# Editing a nanobody against a lipoprotein carrier protein

The target is the outer-membrane lipoprotein carrier protein from Succinatimonas.

Target sequence: MFKFIKCLAAAACLSYALSGTAFADDKADLKAKLNAFNEFSASFVQEVTDKSGQEVMSSNGIIALQKPAKFMLHTLNPDEQVLFCAGNDIYFYDPFVNQVSIFSRSELSASPFILLSDMSDNVWAHYDVRHENGVYIITPNRQGDIVNLRLSFKGSDIDTISLVMKDGNINTYKLSDGRRSADPQVFEYKIPEDAEVDDERR

Starting nanobody, numbered sequentially along its chain: EVQLVESGGGLVQPGGSLRLSCAASGFYSIFTIESWVRQAPGKGLEWIGRILRSKKTVYNPSLQSLVTISRDNSKNTLYLQMNSLRAEDTATYYCARLEIFMLPMKYWGQGTTVTVSS

Predicted structure:
Amino acid sequence: MFKFIKCLAAAACLSYALSGTAFADDKADLKAKLNAFNEFSASFVQEVTDKSGQEVMSSNGIIALQKPAKFMLHTLNPDEQVLFCAGNDIYFYDPFVNQVSIFSRSELSASPFILLSDMSDNVWAHYDVRHENGVYIITPNRQGDIVNLRLSFKGSDIDTISLVMKDGNINTYKLSDGRRSADPQVFEYKIPEDAEVDDERR
Amino acid sequence: EVQLVESGGGLVQPGGSLRLSCAASGFYSIFTIESWVRQAPGKGLEWIGRILRSKKTVYNPSLQSLVTISRDNSKNTLYLQMNSLRAEDTATYYCARLEIFMLPMKYWGQGTTVTVSS
């Protein structure tokens, strides 16, 4: 009787803990980790692999993010490129051709960088989150070209951001030298006044 | 996976015409900028022109009279039409594709060589 009552109580507690912890805690846990900072900056190495696991391209550069919705991605090698957000617009500057392309922020709403900056329930309600072996797997509940996003942490810092595509491509950003601060000037990238402006907002 | 394959290069006489193709494989829902670039022997990269998602074309002013960029969406193929070719148009010709879907990704083809014999 004592062992039976103890087993039932343990099973009930494990069921409660497993049910509540496994389901509610993964999204809440990830959001808590992401809410631990208001801004950050890091160096990145980007690698894209195809469905056979072969490297298709690689790059490196600097990333910076400031909530609620500022980000800058400055690719330095092999080709310099700057992607940054200003208000509701996304700017892509290509120094090689001295051209800026303008897109609506909503066209990149599923971007890992936008998702990392927006903690609202309205945004996160569109995603399922599970944690497996140190990796947070973020699955959109809407059909599209994305299978999932993957985030891992080293301590409290973001270590890896991956985007898994339906065509089998995996785009991975490995972060290093992370800081919970960003130089304010990185969000004010100055495009030359003679740059060709291509407005692609839809 | 995204793959860019240029073709249509070769030997052409001065004053001749040539059409280069860039076949793309791989697919995202947003597809923004496609470009042609060339490199003459011993020279740096020279931008030729681009075609935007809106189908607007923009050319290097120094090449504008020689080239036309077009795209066949049903074949996922970019074209470069070159006319009135001269010896100085001898180069390796590359296509490039910028995709800004979730993350910015710029892809380059392997190049196709055009030789204009003088």

All structures and binding effects here are computed, not measured, and may be mistaken.

## 1. What do Tyr28Phe, Phe31Thr and Met102Tyr do to the binder?

The design ranks better and becomes the parent sequence. In CDR3, Tyr102 keeps methionine's contacts with target Ala110, Ser111, Ile146 and Leu163, trades Pro112 for Met165, and adds a hydrogen bond to Asp145. A ring with a hydroxyl plausibly suits this greasy patch with its acidic edge. Binder Phe28 still rests against target Met165, and Thr31 only grazes target Phe103. No single edit can take the credit.

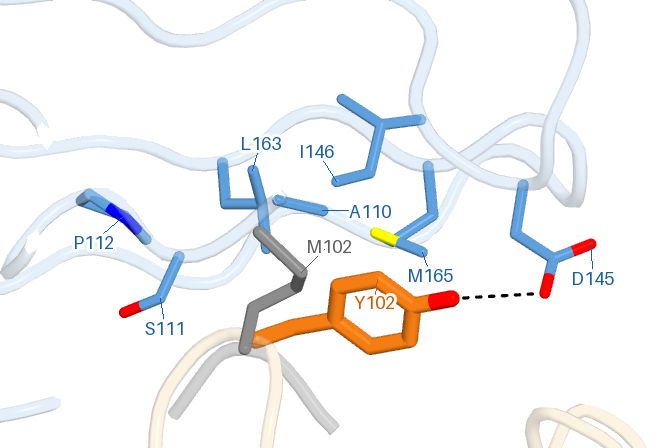
Met102Tyr, with the old side chain gray, the new one orange, and target residues including Asp145, Ile146 and Met165 blue. Throughout, dashed lines are the polar contacts of just the one model drawn; some don't hold up in repeat predictions, and the text doesn't count them.

## 2. How does Lys106Glu fare?

It ranks far worse than the parent sequence and is dropped. Lysine at this CDR3 position forms a salt bridge with target Asp94. Glutamate loses that bridge and puts a negative charge near target Asp79, probably turning attraction into repulsion.

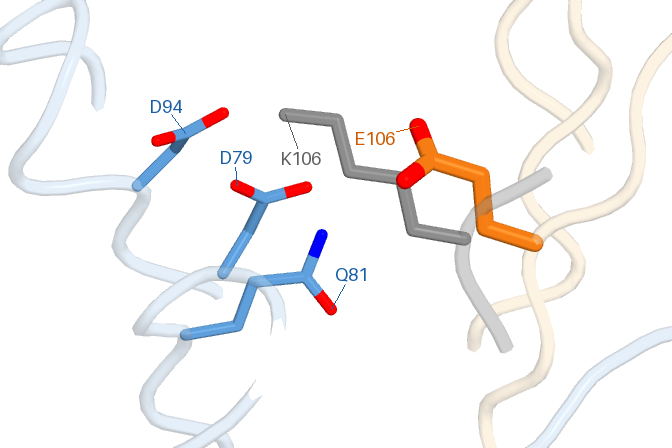
Lys106Glu with target Asp79, Gln81 and Asp94.

## 3. What follows from Gly26Ala, Phe28Val and Leu98Met?

The modelled interaction gets much weaker, so none is kept. In CDR1, position 26 loses its backbone hydrogen bond to target Asn169, and the smaller Val28 no longer reaches target Met165. In CDR3, Met98 retains target Phe92 and adds Gln81. The CDR1 losses may outweigh that gain, though the edits are not tested separately.

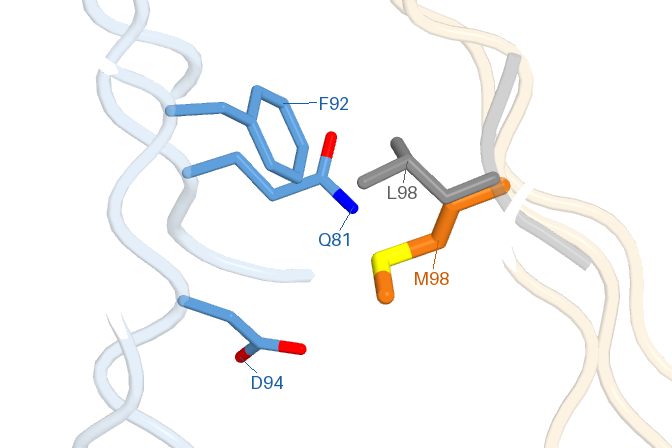
Leu98Met with target Gln81, Phe92 and Asp94.

## 4. What happens with Lys106Tyr?

This edit is predicted to weaken binding greatly, and the parent sequence stands. Tyrosine lies against target Gln81 but cannot replace the salt bridge to Asp94. Since neutral and acidic replacements both fare poorly, the positive charge itself seems to matter.

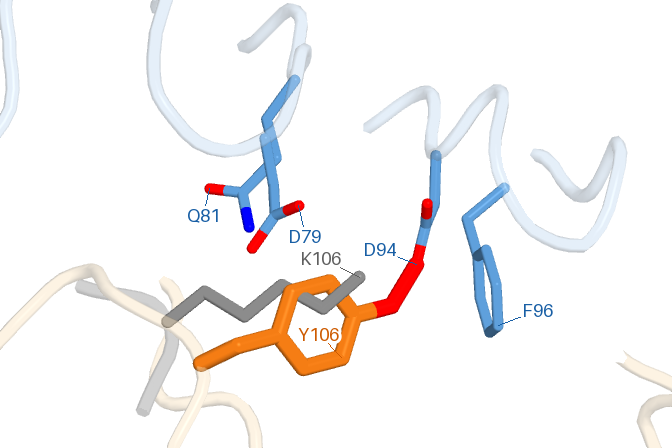
Lys106Tyr with target Asp79, Gln81, Asp94 and Phe96.

## 5. What is the effect of Leu103Gly?

The modelled interaction gets stronger, and the edit joins the parent sequence. Leucine in CDR3 contacts target Pro112, Phe113, Leu163, Asn171 and Tyr173. Glycine gives up that packing, but the backbones of binder residues 102 and 103 now hydrogen-bond to target Asn171. Removing the side chain may let the loop settle against the target's strand.

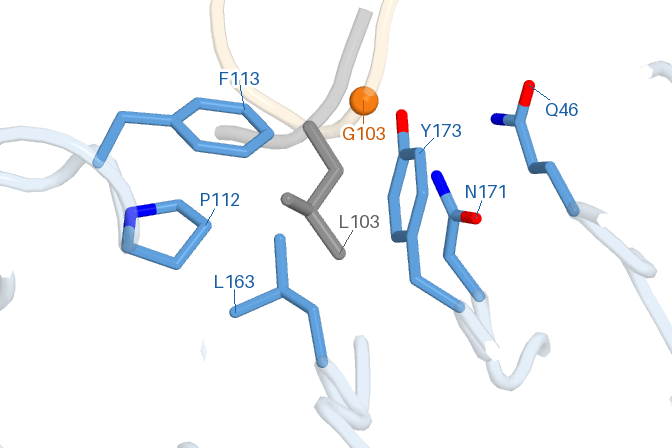
Leu103Gly with target Pro112, Phe113, Leu163, Asn171 and Tyr173.

## 6. What does Ile30Thr do?

The ranking is about the same, and the edit is not kept. Isoleucine at this CDR1 position has no lasting contact, and threonine only brushes target Arg202, so there appears to be little to gain or lose.

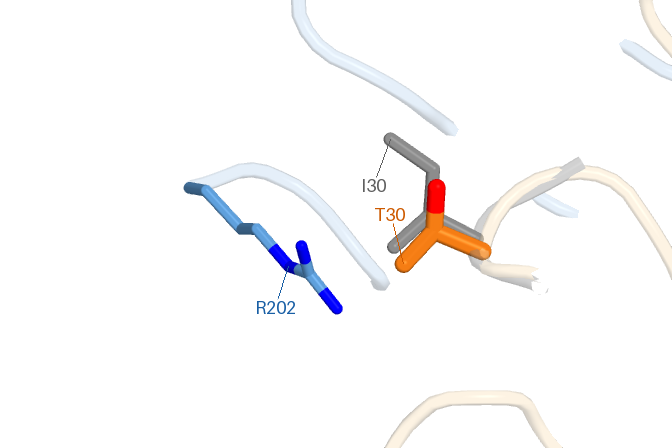
Ile30Thr with target Arg202.

## 7. How does Lys106Glu fare with Gly103 in the binder?

It ranks worse, so lysine stays. Here lysine both touches target Asp79 and bridges to Asp94, while glutamate again sets a like charge beside Asp79. The preference for a positive side chain seems to survive the nearby loop edit.

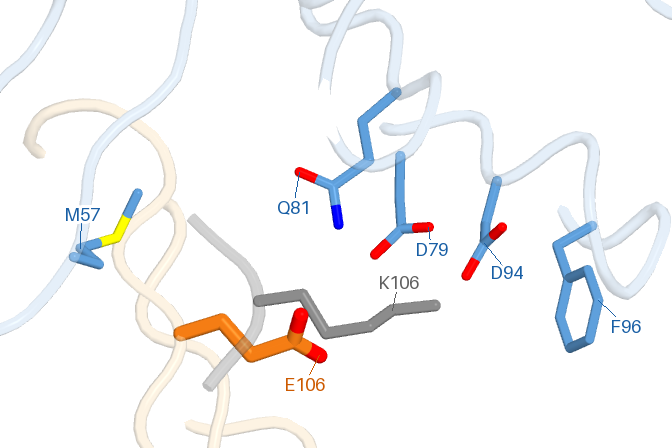
Lys106Glu with target residues including Asp79, Gln81 and Asp94.

## 8. What comes of Ile30Thr, Val58Asn and Pro104Leu?

Together they are predicted to strengthen binding, and all three enter the parent sequence. In CDR2, valine only skims target Glu196, whereas Asn58 rests against it and donates a hydrogen bond. In CDR3, Leu104 keeps proline's contacts with target Gln46 and Leu73 and exchanges Leu83 for Gln81 and Phe92. It also gains a backbone hydrogen bond to target Tyr173, perhaps because leucine has the backbone NH that proline lacks.

Binder Thr30 makes no stable contact and changes little alone, so the other two edits are the likelier contributors.

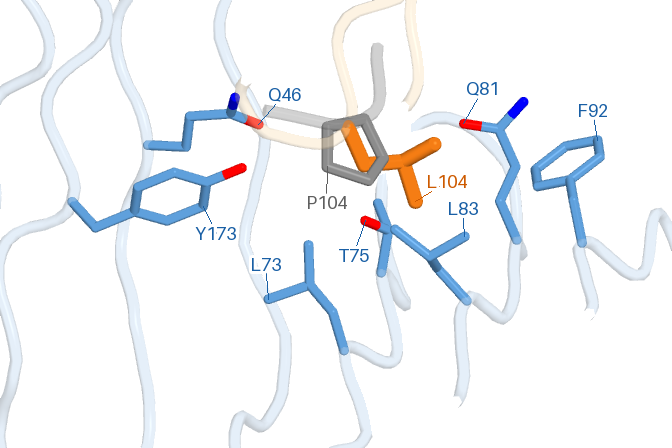
Pro104Leu with target residues including Gln46, Leu73, Phe92 and Tyr173.

## 9. How do Ser54Lys, Tyr102Leu and Leu104Tyr compare with the parent sequence?

The design ranks far worse and is discarded. The binder shifts, and Leu102 lacks tyrosine's hydrogen bond to target Asp145 and its packing with Ile146 and Leu163. Binder Tyr104 leaves the site at target Leu73 and Phe92 for Val48 and Met57, possibly because its ring is too bulky there. In CDR2, Lys54 bonds to the backbone of target Asp199 and Arg201, where serine bonds to Glu200.

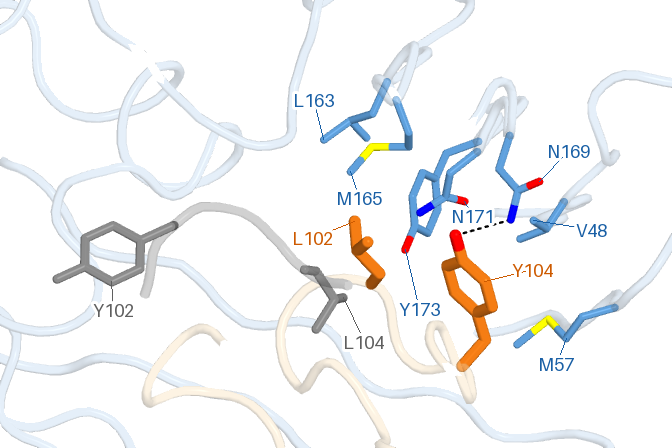
Tyr102Leu and Leu104Tyr, with the old binder overlaid on the new pose, near target Val48, Met57 and Met165.

## 10. What do Lys56Ser, Phe101Leu and Gly103Ala change?

The modelled interaction gets weaker, and the parent sequence is retained. In CDR2, Ser56 loses lysine's salt bridge to target Asp198. In CDR3, Leu101 touches only target Leu108, where phenylalanine also covers Phe103 and Glu107. Binder Ala103 gains a backbone hydrogen bond to target Gln46 as the pose shifts. Lost charge pairing and reduced packing are both plausible causes.

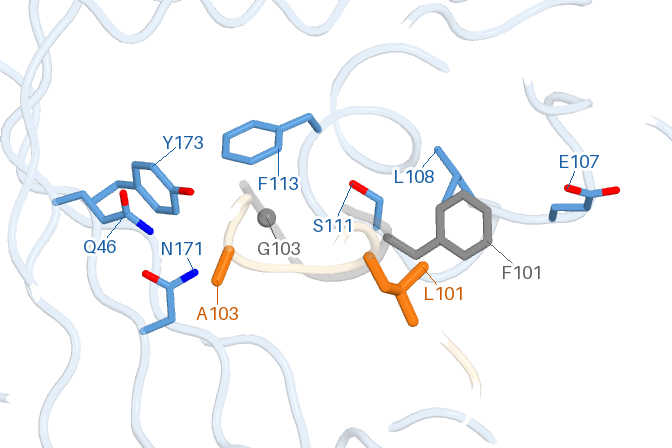
Phe101Leu and Gly103Ala with target residues including Gln46, Glu107 and Leu108.

## 11. Where do Arg50Thr, Arg53Ile and Ser54Arg leave the design?

It ranks about level with the parent sequence, which stays. Among these CDR2 edits, Thr50 gives up hydrogen bonds to target Gln99 and Ser101 and a salt bridge to Asp198. Binder Ile53 still touches target Phe103 but cannot bridge to Glu107. Binder Arg54 keeps hydrogen bonding to target Glu200 and adds packing against it and Arg202, which may offset some of the losses.

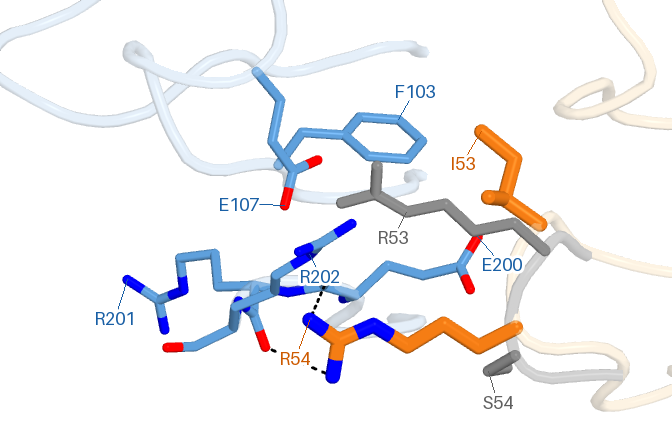
Arg53Ile and Ser54Arg with target Phe103, Glu107, Glu200, Arg201 and Arg202.

## 12. What results from Phe27Lys, Arg50Leu and Lys56Leu?

Predicted binding is essentially unchanged, and the edits are not adopted. The binder takes a different pose. Its residue 27 leaves target Asp145 and Asp167 for a salt bridge with Glu196. Both leucines lose their predecessors' bridges to target Asp198: Leu50 meets target Val56 and Met57, and Leu56 grazes target Pro78. The contacts do not explain why such different poses rank alike.

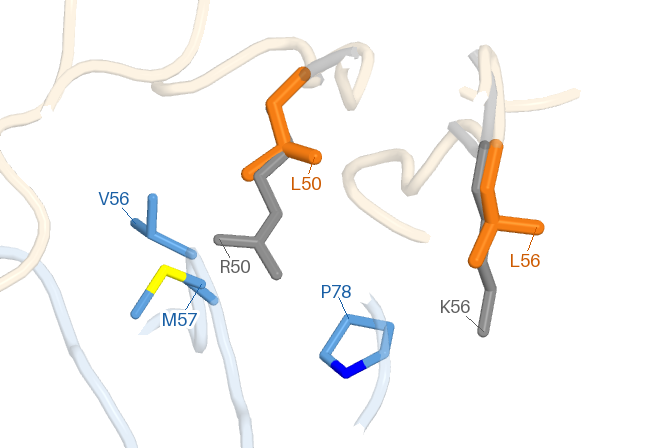
Arg50Leu and Lys56Leu, with the old binder overlaid on the new pose, near target Val56, Met57 and Pro78.

## 13. What about Thr31Leu, Arg53Asp and Lys56Asn?

The ranking hardly moves, so the parent sequence remains. The pose shifts, and none of the new residues holds a contact with the target. Binder position 31 has none to lose, but positions 53 and 56 forfeit salt bridges to target Glu107 and Asp198, respectively. New packing elsewhere, such as binder Ile33 against target Phe103, may compensate.

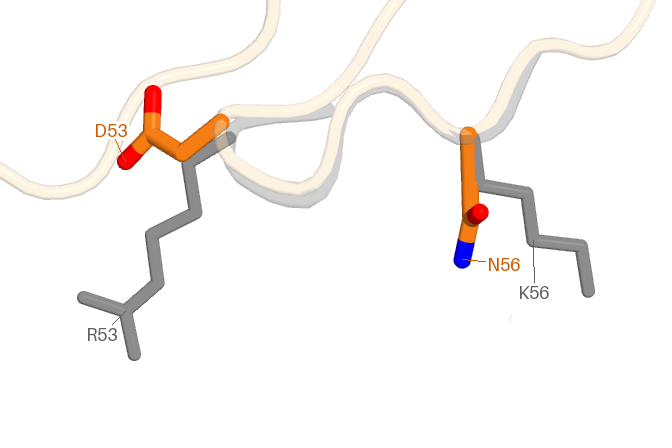
Arg53Asp and Lys56Asn, with the old binder overlaid on the new pose and no target residue near enough to draw.

## 14. How does the binder respond to Arg50Phe, Ser54Tyr and Leu104Ser?

These edits are predicted to weaken binding sharply and are left behind. The binder sits differently, with Phe50 on target Val56 and Met57, Tyr54 on target Asp79 and Phe96, and Ser104 on target Met165. The old residues' polar links to target Gln99, Asp198 and Glu200 are gone, as is leucine's packing with Leu73 and Phe92. Disturbing CDR2 and CDR3 together may remove too much support for the original pose.

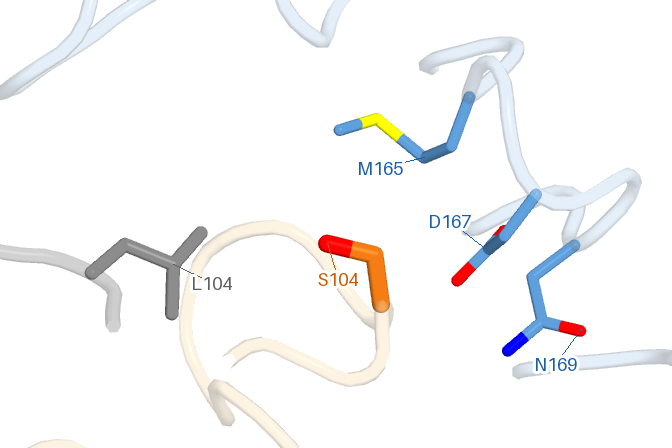
Leu104Ser, with the old binder overlaid on the new pose, near target Met165, Asp167 and Asn169.

## 15. What is the effect of Phe27Tyr, Asn58Leu and Tyr107Val?

The design ranks far worse and does not replace the parent sequence. Binder Leu58 touches target Asp198 but cannot make asparagine's hydrogen bond to Glu196. In CDR3, the smaller Val107 loses tyrosine's packing against target Val56 and Met57. In CDR1, residue 27 moves from target Asp145 and Asp167 to Val56. Any of these changes could contribute.

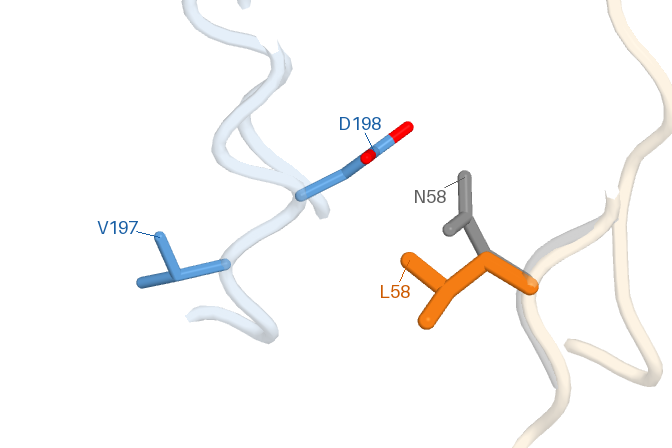
Asn58Leu, with the old binder overlaid on the new pose, near target Val197 and Asp198.

## Which design ranks best overall?

Design 8 does, ranking far better than the start, with a confidently predicted interface. It carries Tyr28Phe, Ile30Thr, Phe31Thr, Val58Asn, Met102Tyr, Leu103Gly and Pro104Leu.

Final sequence: EVQLVESGGGLVQPGGSLRLSCAASGFFSTTTIESWVRQAPGKGLEWIGRILRSKKTNYNPSLQSLVTISRDNSKNTLYLQMNSLRAEDTATYYCARLEIFYGLMKYWGQGTTVTVSS

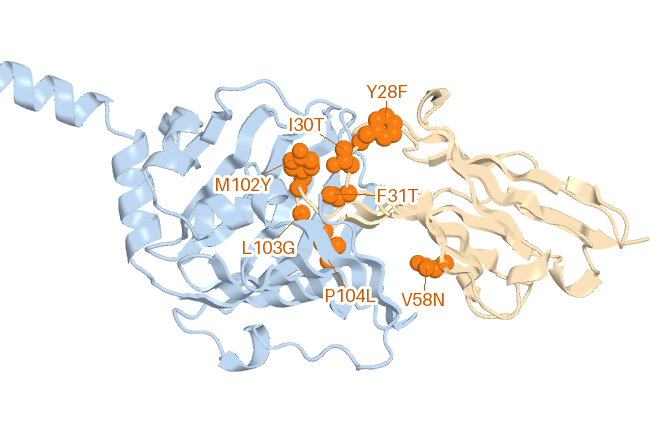
The final complex, with the target pale blue, the binder pale orange, and side chains that differ from the start as orange spheres.

## What does this target want from a binder?

The predictions favor a CDR3 that combines hydrophobic packing with backbone hydrogen bonds. Binder Leu98, Ile100 and Leu104 gather around target Phe92, while aromatic Phe101 covers target Phe103 and Leu108, and Tyr107 covers target Val56 and Met57. Binder Tyr102 offers a ring to target Ile146 and Leu163 and a hydrogen bond to Asp145. The clearest evidence, from single edits, favors glycine over leucine at binder position 103 and positively charged lysine at 106, near target Asp79 and Asp94.

In CDR2, the favored design presents basic and polar side chains, including Arg50, Ser54, Lys56 and Asn58, to target Glu196, Asp198 and Glu200. The salt bridges here appear negotiable, since several designs lose them and rank about the same. Binder positions 30 and 31 contribute little direct contact.

Above all, the predictions disfavor replacing binder Lys106 with glutamate or tyrosine. Less certainly, because those edits come in groups, they also disfavor shrinking the binder's aromatic residues at 28, 101, 102 and 107, putting tyrosine or serine at 104, and removing the hydrogen-bond donor at 58.